A phenylalanine sits in a loop of the bacterial DNA polymerase III subunit chi, just past a helix that carries a tryptophan and just before a stretch bearing two arginines. This protein is the target, and the binder is a 113-residue nanobody. All structures here are modelled, and every effect on binding is a computational judgement of a predicted interface rather than a measurement.

Target sequence: MAEVDFYVLEGDPPPDPQQFVCRLLDTVHRRGGEVHVHVADEAAAHALDARLWSFSAGSFVPHRLVGMPGRAPVWIGWQPPAQPGEVLLNLADEVPHFFSGFRRVLELVPADPPGRDRARARYRFYRERGYPLRQHTFGGGA

Starting nanobody: DVQLQASGGGSVQAGGSLRLSCVASQNLSSFKMMGWYRQVPGSQRERVALIYKKYTFYAGSVEGRFTISRDNAKNSIYLQMNNLKPEDSAVYYCRAGRGGSYWGQGTQVTVSS

The predicted pose of the binder on its target:
């Protein structure tokens, strides 16, 4: 059964979502296993790919786009993966239908009202189906 | 603590080659991640090449020209730099560790046209 962690961004100003994602991936991949990052489309995948390579001077997050040869601790894709996995980071608007193939699902709650509404819908999806849920709050100034 | 000693820098004309070496004070077999970074004065350090387990990764600007490798028997990490360009001029740093926590001192690479 998948365990779901919601990462809630808040504060004034709130943390930058892209920077937070990069730091989260840096933390998570160091614990071992592979992380699959699900994004909305190919353009979003390329944007994250570029950002992960350069988000900080000390960054050390090896990653690949799905379809590239080899192995990496972090994979980025916008389509259903061929195989189940250990950790899914969902950066798409809806819960992907393949989420239950992962032992952990990481969800992001951005600070903007439309993004919060979509995240609230994803939270209800998991809650109504009885998945274990945990919530972690991060504030820029609070 | 792990100490990393980088060497092999120097001056070379464009189109030339250099091989950087980085010797670790501990056995490399326990390290999952190793890499080379470079820095031009006034800029942030940029990632050039990584080893993760047995797989390699490169910045787009050096792919096809640079090769990162390691030799566990010599506790060493290498960066073979071919077809060097003036924009490759920088101080090069090696990095390694279980989480990549240790840095070597820099070695200067200067490529003249």
């Amino acid at each position: 059964m998948a365990e779901v962690d919601f990462y809630v961004l808040e504060g004034d100003p709130p943390p930058d979502p892209q920077q937070f994602v990069c730091r989260l991936l840096d933390t998570v991949h160091r614990r071992g296993g592979e992380v699959h990052v699900h994004v909305a489309d190919e353009a979003a995948a390329h944007a994250l790919d570029a950002r992960l390579w350069s988000f900080s001077a000390g960054s050390f997050v090896p990653h690949r786009l799905v379809g590239m040869p080899g192995r990496a601790p972090v994979w980025i894709g916008w389509q259903p993966p061929a195989q189940p996995g250990e950790v899914l980071l969902n950066l798409a608007d809806e819960v992907p239908h393949f989420f239950s193939g992962f032992r952990r699902v990481l969800e992001l709650v951005p600070a903007d009202p439309p993004g919060r509404d979509r995240a609230r819908a994803r939270y209800r999806f998991y809650r109504e189906r009885g998945y274990p849920l945990r919530q972690h709050t991060f504030g820029g100034g609070a | 603590d792990v100490q990393l000693q980088a060497s092999g820098g120097g001056s070379v004309q464009a189109g030339g080659s250099l091989r950087l070496s980085c010797v670790a004070s501990q056995n490399l077999s326990s390290f999952k991640m190793m890499g080379w970074y470079r820095q031009v004065p006034g800029s942030q350090r940029e990632r050039v090449a990584l080893i993760y387990k047995k797989y390699t990764f490169y910045a787009g600007s050096v792919e096809g020209r640079f090769t990162i490798s390691r030799d566990n028997a010599k506790n060493s990490i290498y960066l073979q730099m071919n077809n060097l360009k003036p924009e490759d001029s920088a101080v090069y740093y090696c990095r390694a560790g279980r989480g990549g926590s240790y840095w070597g001192q820099g070695t200067q690479v200067t490529v003249s046209s």

Numbering runs sequentially along each chain rather than by an antibody scheme. All changes are in the nanobody, and each mutant is built on the current lead and compared with it. The first lead is the starting sequence, which has no dependable placement on the target.

G35E/Y52K/Y55R is predicted to weaken binding. It puts an acid in CDR1 and trades two CDR2 aromatic rings for long, positively charged side chains. Neither parent nor mutant docks reliably, so no particular contact explains the decline.

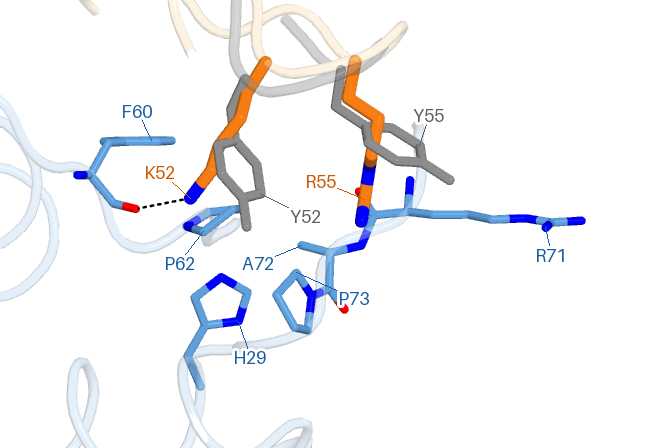
Y52K and Y55R near target H29, F60, P62 and R71, with the old binder laid onto the new pose, old side chains gray, new ones orange and target residues blue. These views use one predicted model apiece and draw its polar contacts as dashes; the description keeps to bonds found in a majority of the models.

Y58R/G99R leaves predicted binding about the same. The arginines add positive charge to CDR2 and CDR3, but the nanobody still finds no settled position, and the pair is not kept.

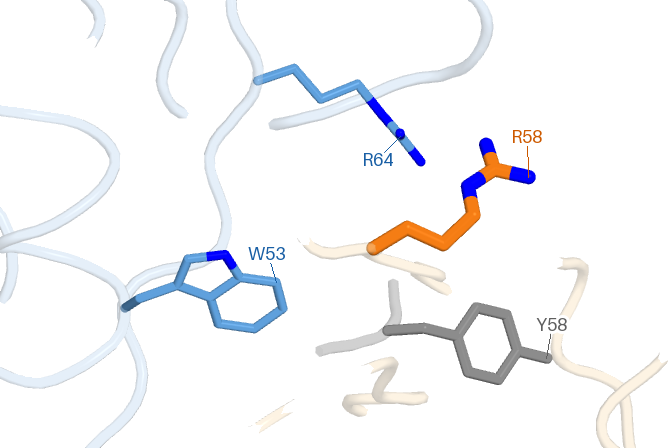
Y58R with target W53 and R64.

The mutant M34W/L50S is predicted to bind more weakly. A bulky indole enters CDR1 while a CDR2 leucine shrinks to a small polar residue. Either could disturb the nanobody's own packing, though the uncertain model cannot show this.

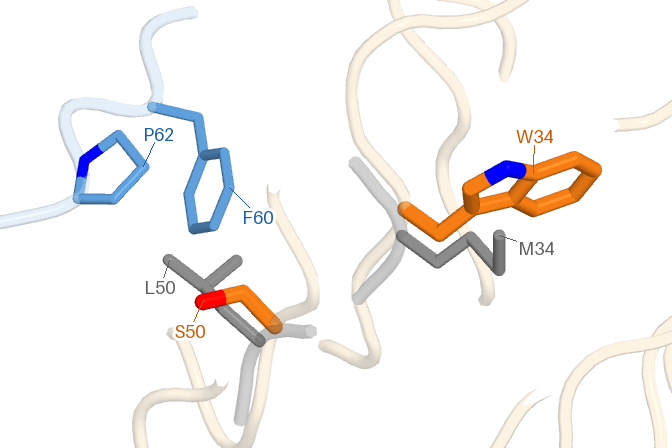
L50S and M34W with target F60 and P62.

Weaker binding is also predicted for L50E/F57H/R95P. Two hydrophobic CDR2 residues become polar, and a proline restricts the backbone at the base of CDR3. With the docking unresolved, the three effects cannot be separated.

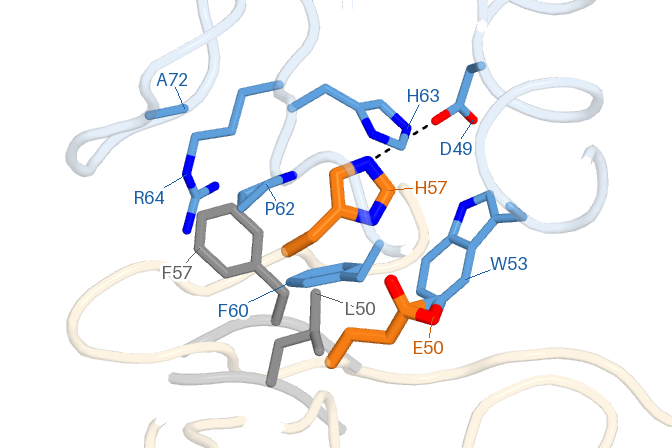
F57H and L50E with target residues including W53, F60, P62 and R64.

G35I/F57W/G99S is predicted to weaken binding. Position 57 stays aromatic but grows, and glycines in CDR1 and CDR3 gain side chains. The extra bulk yields no trustworthy interface.

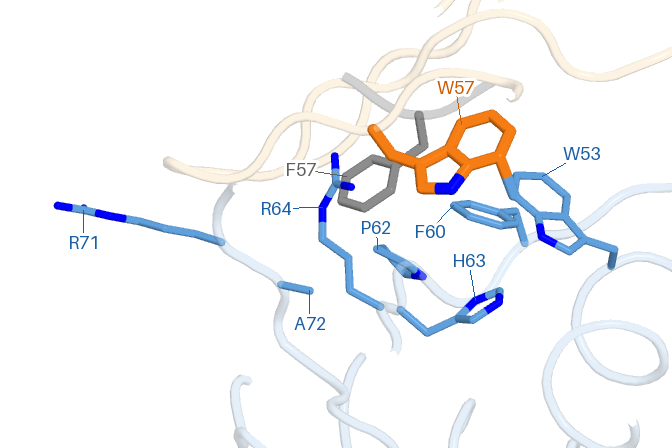
F57W with target residues including W53, F60, H63 and R64.

With L50S/Y52R/G99D, the nanobody is predicted to bind more weakly. CDR2 gives up a leucine and a tyrosine for polar side chains, and CDR3 gains an acid. Its placement remains too doubtful to supply a reason.

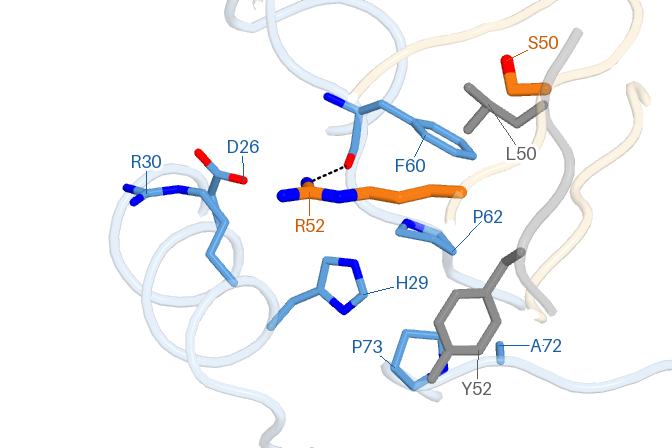
Y52R and L50S with target residues including D26, H29, F60 and P62.

M34V/F57T is predicted to weaken binding. Both replacements, in CDR1 and CDR2, are smaller and branched close to the backbone. They offer less nonpolar surface, but there are no reliable contacts to compare.

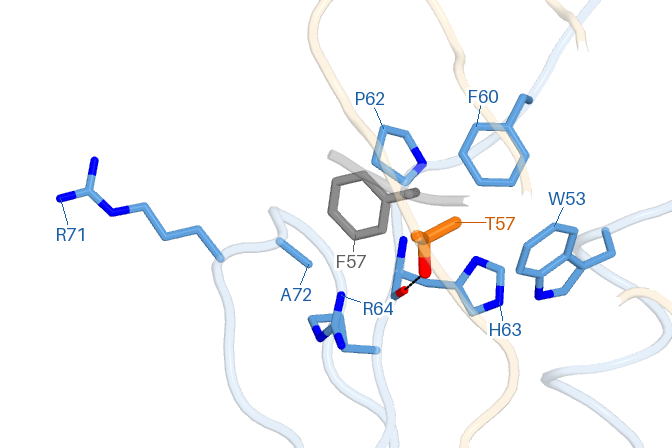
F57T with target residues including W53, F60, P62 and R64.

For G35R/L50R/F57I, the prediction is weaker binding. Arginines enter CDR1 and CDR2, and position 57 stays hydrophobic but loses its ring. No credible docking emerges, and the starting sequence remains the current lead.

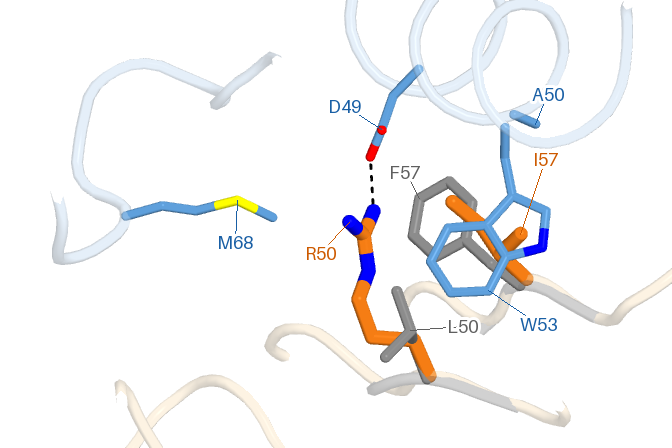
F57I and L50R near target D49, A50, W53 and M68, with the old binder laid onto the new pose.

K54G/Y55E is predicted to bind far more tightly and becomes the current lead. The nanobody now takes a defined position, with CDR2 against the target. Its E55 forms a salt bridge with target R64, lies along target R71 and hydrogen-bonds to that residue's backbone. G54 makes no lasting contact.

Charge offers a plausible explanation: a lysine leaves and a carboxylate arrives beside two target arginines. This would also fit the weaker prediction for the mutant containing Y55R. Glycine may additionally help the loop turn, and since the changes come together, neither gets sole credit.

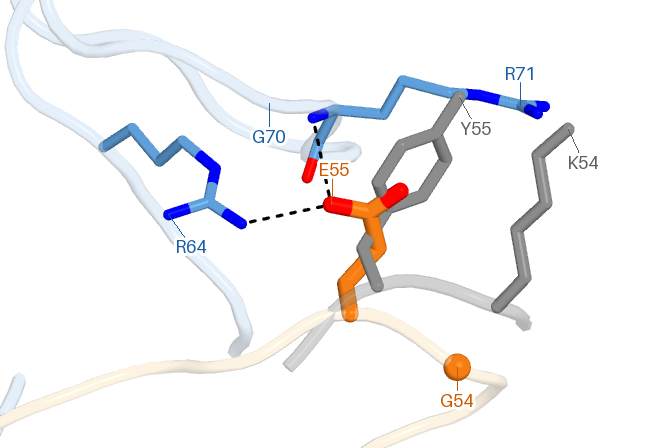
Y55E and K54G with target R64, G70 and R71.

M33I/A59V is predicted to weaken binding sharply. In CDR1, I33 touches target F60 as methionine did, and in CDR2, V59 still meets target W53, but the whole nanobody shifts. Its framework residue R47 loses a backbone hydrogen bond to target W53, and both R47 and F57 lose contact with target F60.

New contacts from binder Y37, Y52 and F57 to target F60, P73 and H63, respectively, do not compensate. One or both branched side chains may fit poorly against the target's rings and push the nanobody out of register. The lead stays as it is.

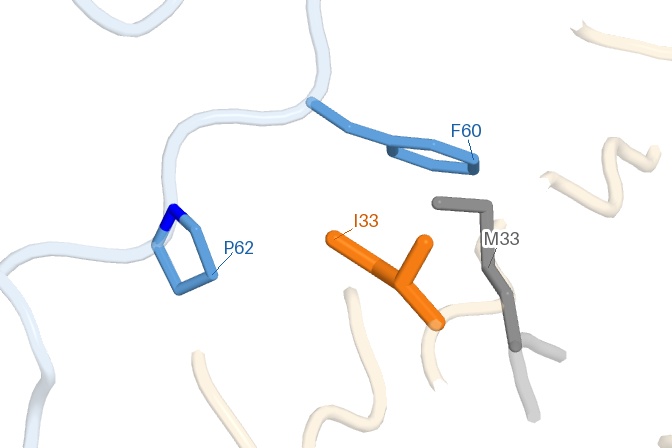
M33I with target F60 and P62.

Y52V/T56P is predicted to strengthen binding, and both CDR2 changes are carried forward. Binder Y52 had hydrogen-bonded to target H29 and rested against H29, F60 and P62. Valine keeps only the F60 and P62 contacts. P56 preserves the backbone hydrogen bond that threonine made to target R64.

A gain despite lost contacts is not explained by the contacts themselves. Proline may hold CDR2 in a shape suited to the site, but neither change is tested alone.

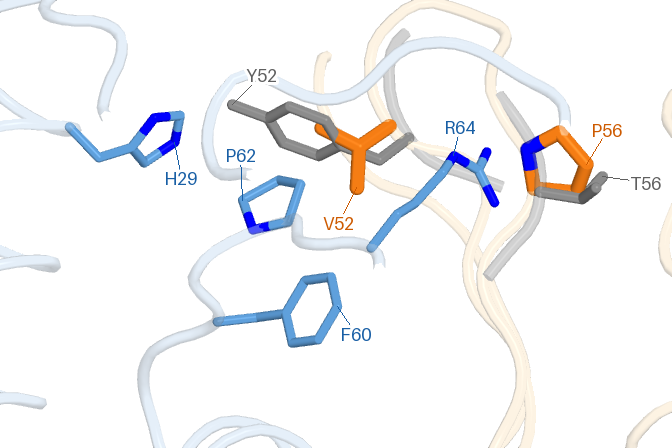
Y52V and T56P with target H29, F60, P62 and R64.

The mutant E55P/Y58G is predicted to bind far more weakly. In the current lead, E55 makes salt bridges with both target R64 and R71 and hydrogen-bonds to the R71 backbone, while binder Y58 only grazes target W53. The mutant no longer has a dependable position at all.

Losing the carboxylate is the likeliest cause, as proline can replace none of its side-chain bonds. Adjacent prolines and a new glycine could also reshape CDR2. The pair is dropped.

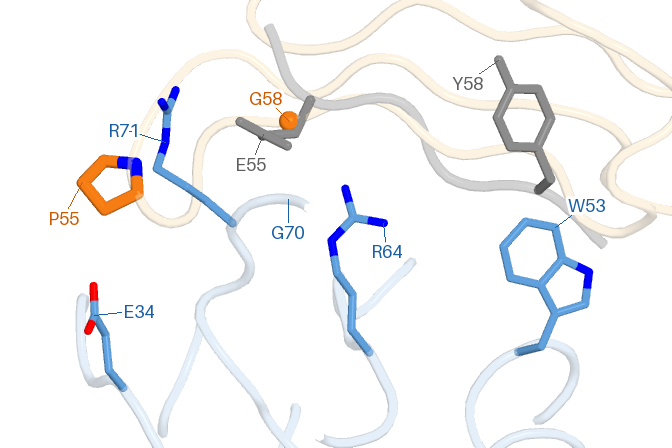
E55P and Y58G near target W53, R64, G70 and R71, with the mutant laid onto the earlier design's pose.

V52L/A59L is predicted to weaken binding. L52 keeps valine's contact with target P62 but loses F60, and L59 meets target W53 as alanine did. Elsewhere, binder F57 loses target A72, while binder E63 picks up target M68. This is the second weaker mutant with a larger residue at 59, which hints at limited room beside the tryptophan, though each also carries another change.

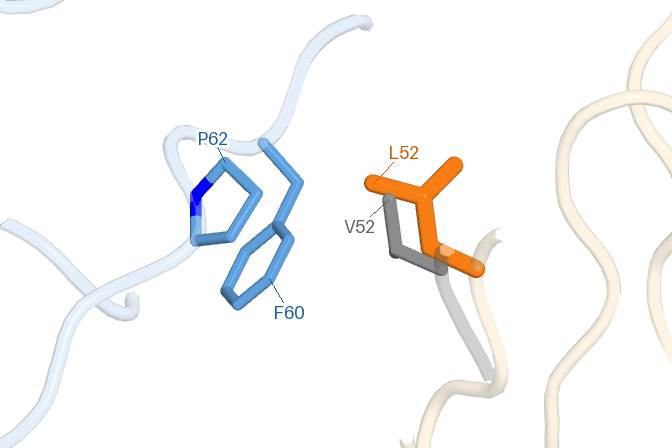
V52L with target F60 and P62.

Binding is predicted to weaken with L28V/V52H. Position 28, in CDR1, has no persistent target contact with either side chain, and H52 touches target F60 and P62 just as valine does. The contacts therefore do not account for the result. A polar imidazole may suit these nonpolar neighbours less well, or V28 may alter CDR1 indirectly. The lead keeps L28 and V52.

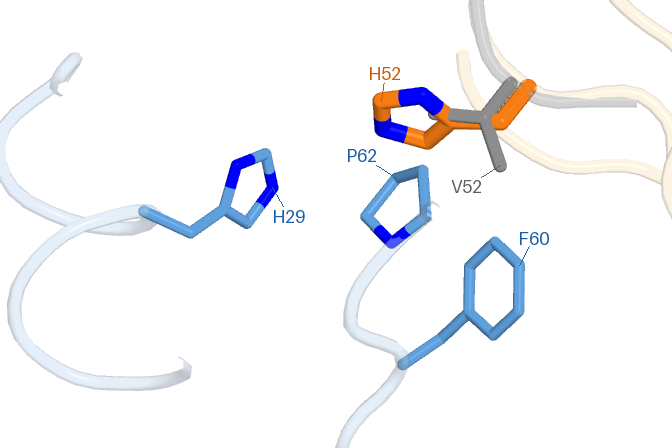
V52H with target H29, F60 and P62.

F57N/Y58L/A59I is predicted to bind much more weakly. In the lead, binder F57 nestles among target W53, F60, P62, H63, R64 and A72, while Y58 brushes W53 and A59 rests against it. After these CDR2 changes, the docking becomes unreliable.

A small polar amide is a poor substitute for a ring in such a largely nonpolar hollow, so F57N is the main suspect. Position 59 also grows again and may share the blame. None of the three is kept.

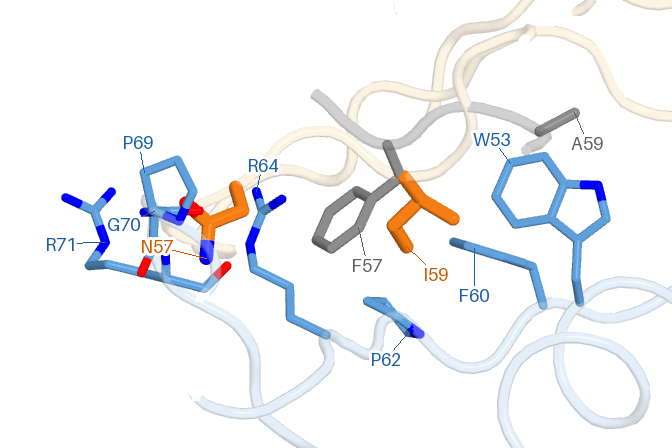
F57N and A59I near target W53, F60, P62 and R64, with the mutant laid onto the earlier design's pose.

M33Y/V52Y/G97E is predicted to strengthen binding and becomes the current lead. Where M33 only skimmed target F60, Y33 sits firmly against it. The restored Y52 gives up valine's F60 contact, keeps P62 and reaches target H29 and P73. E97, in CDR3, makes no sustained contact, like the glycine before it, but nearby binder R95 gains a hydrogen bond to the backbone of target G58.

The tyrosines seem to divide the work, one covering F60 and the other spanning the histidine and prolines. Tyrosine at 52 thus belongs to one favorable combination and valine to another, so its value may depend on its neighbours.

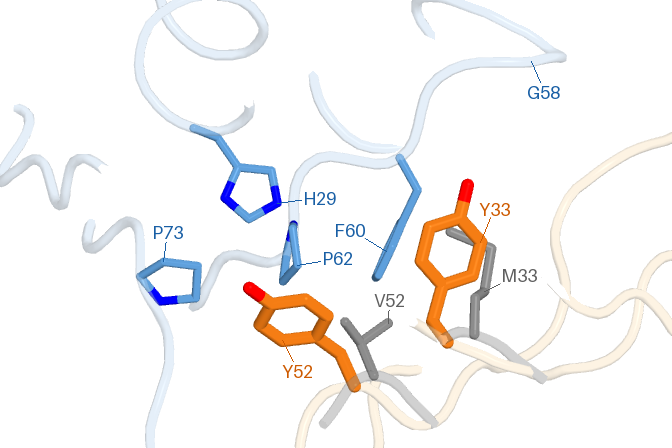
V52Y and M33Y with target H29, G58, F60, P62 and P73.

Y33F/L50E makes little difference to predicted binding. Both positions contact target F60 before and after. This suggests that the hydroxyl at 33 is dispensable and that position 50 can accept a glutamate, perhaps through its methylene groups, although opposing effects could cancel. The lead retains Y33 and L50.

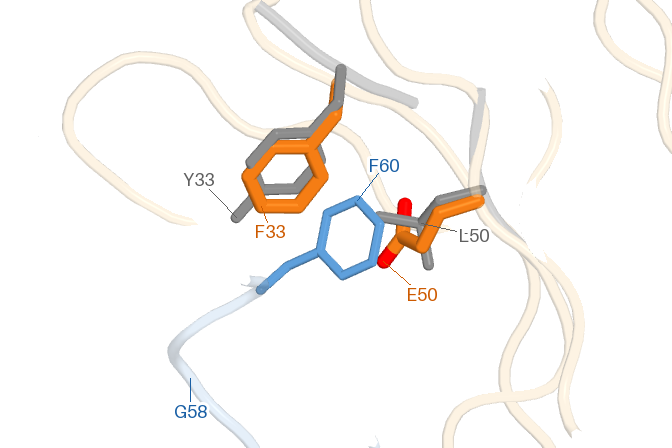
Y33F and L50E with target G58 and F60.

The best design overall is the starting nanobody with M33Y/K54G/Y55E/T56P/G97E, position 52 having returned to tyrosine. It has a confidently modelled interface and is predicted to bind far more tightly than the start.

Final nanobody: DVQLQASGGGSVQAGGSLRLSCVASQNLSSFKYMGWYRQVPGSQRERVALIYKGEPFYAGSVEGRFTISRDNAKNSIYLQMNNLKPEDSAVYYCRAERGGSYWGQGTQVTVSS

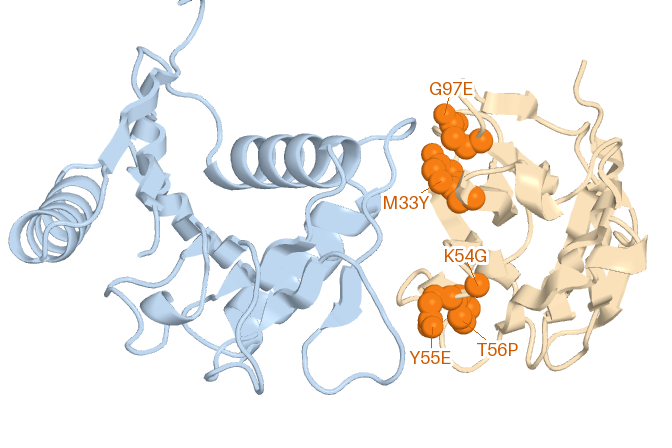
The whole final complex, with the target pale blue, the binder pale orange and side chains that differ from the start shown as orange spheres.

Against this target, the predictions favor a CDR2 that pairs an acid with an aromatic ring. Binder E55 meets the basic patch of target R64 and R71, and F57 fills the hollow lined by target W53, F60, P62 and H63. Between them, P56 keeps a backbone hydrogen bond to target R64. Glycine at 54 accompanies the large predicted gain, though it makes no steady contact itself.

Around this core, the models favor covering target F60 with an aromatic residue at binder position 33, supported by the seemingly more tolerant position 50. Position 52 takes tyrosine or valine against target P62, and a small alanine at 59 suits target W53. Two binder arginines secure the target's backbone: framework R47 bonds to W53, S56 and S59 while lying against W53 and F60, and R95 bonds to G58.

The predictions argue against removing the acid at 55, replacing the phenylalanine at 57 or enlarging 59, and more tentatively against isoleucine at 33 and leucine or histidine at 52. Each of these was tried only alongside other changes, so the case is strongest at 55 and 57, where the contacts and the outcomes point the same way.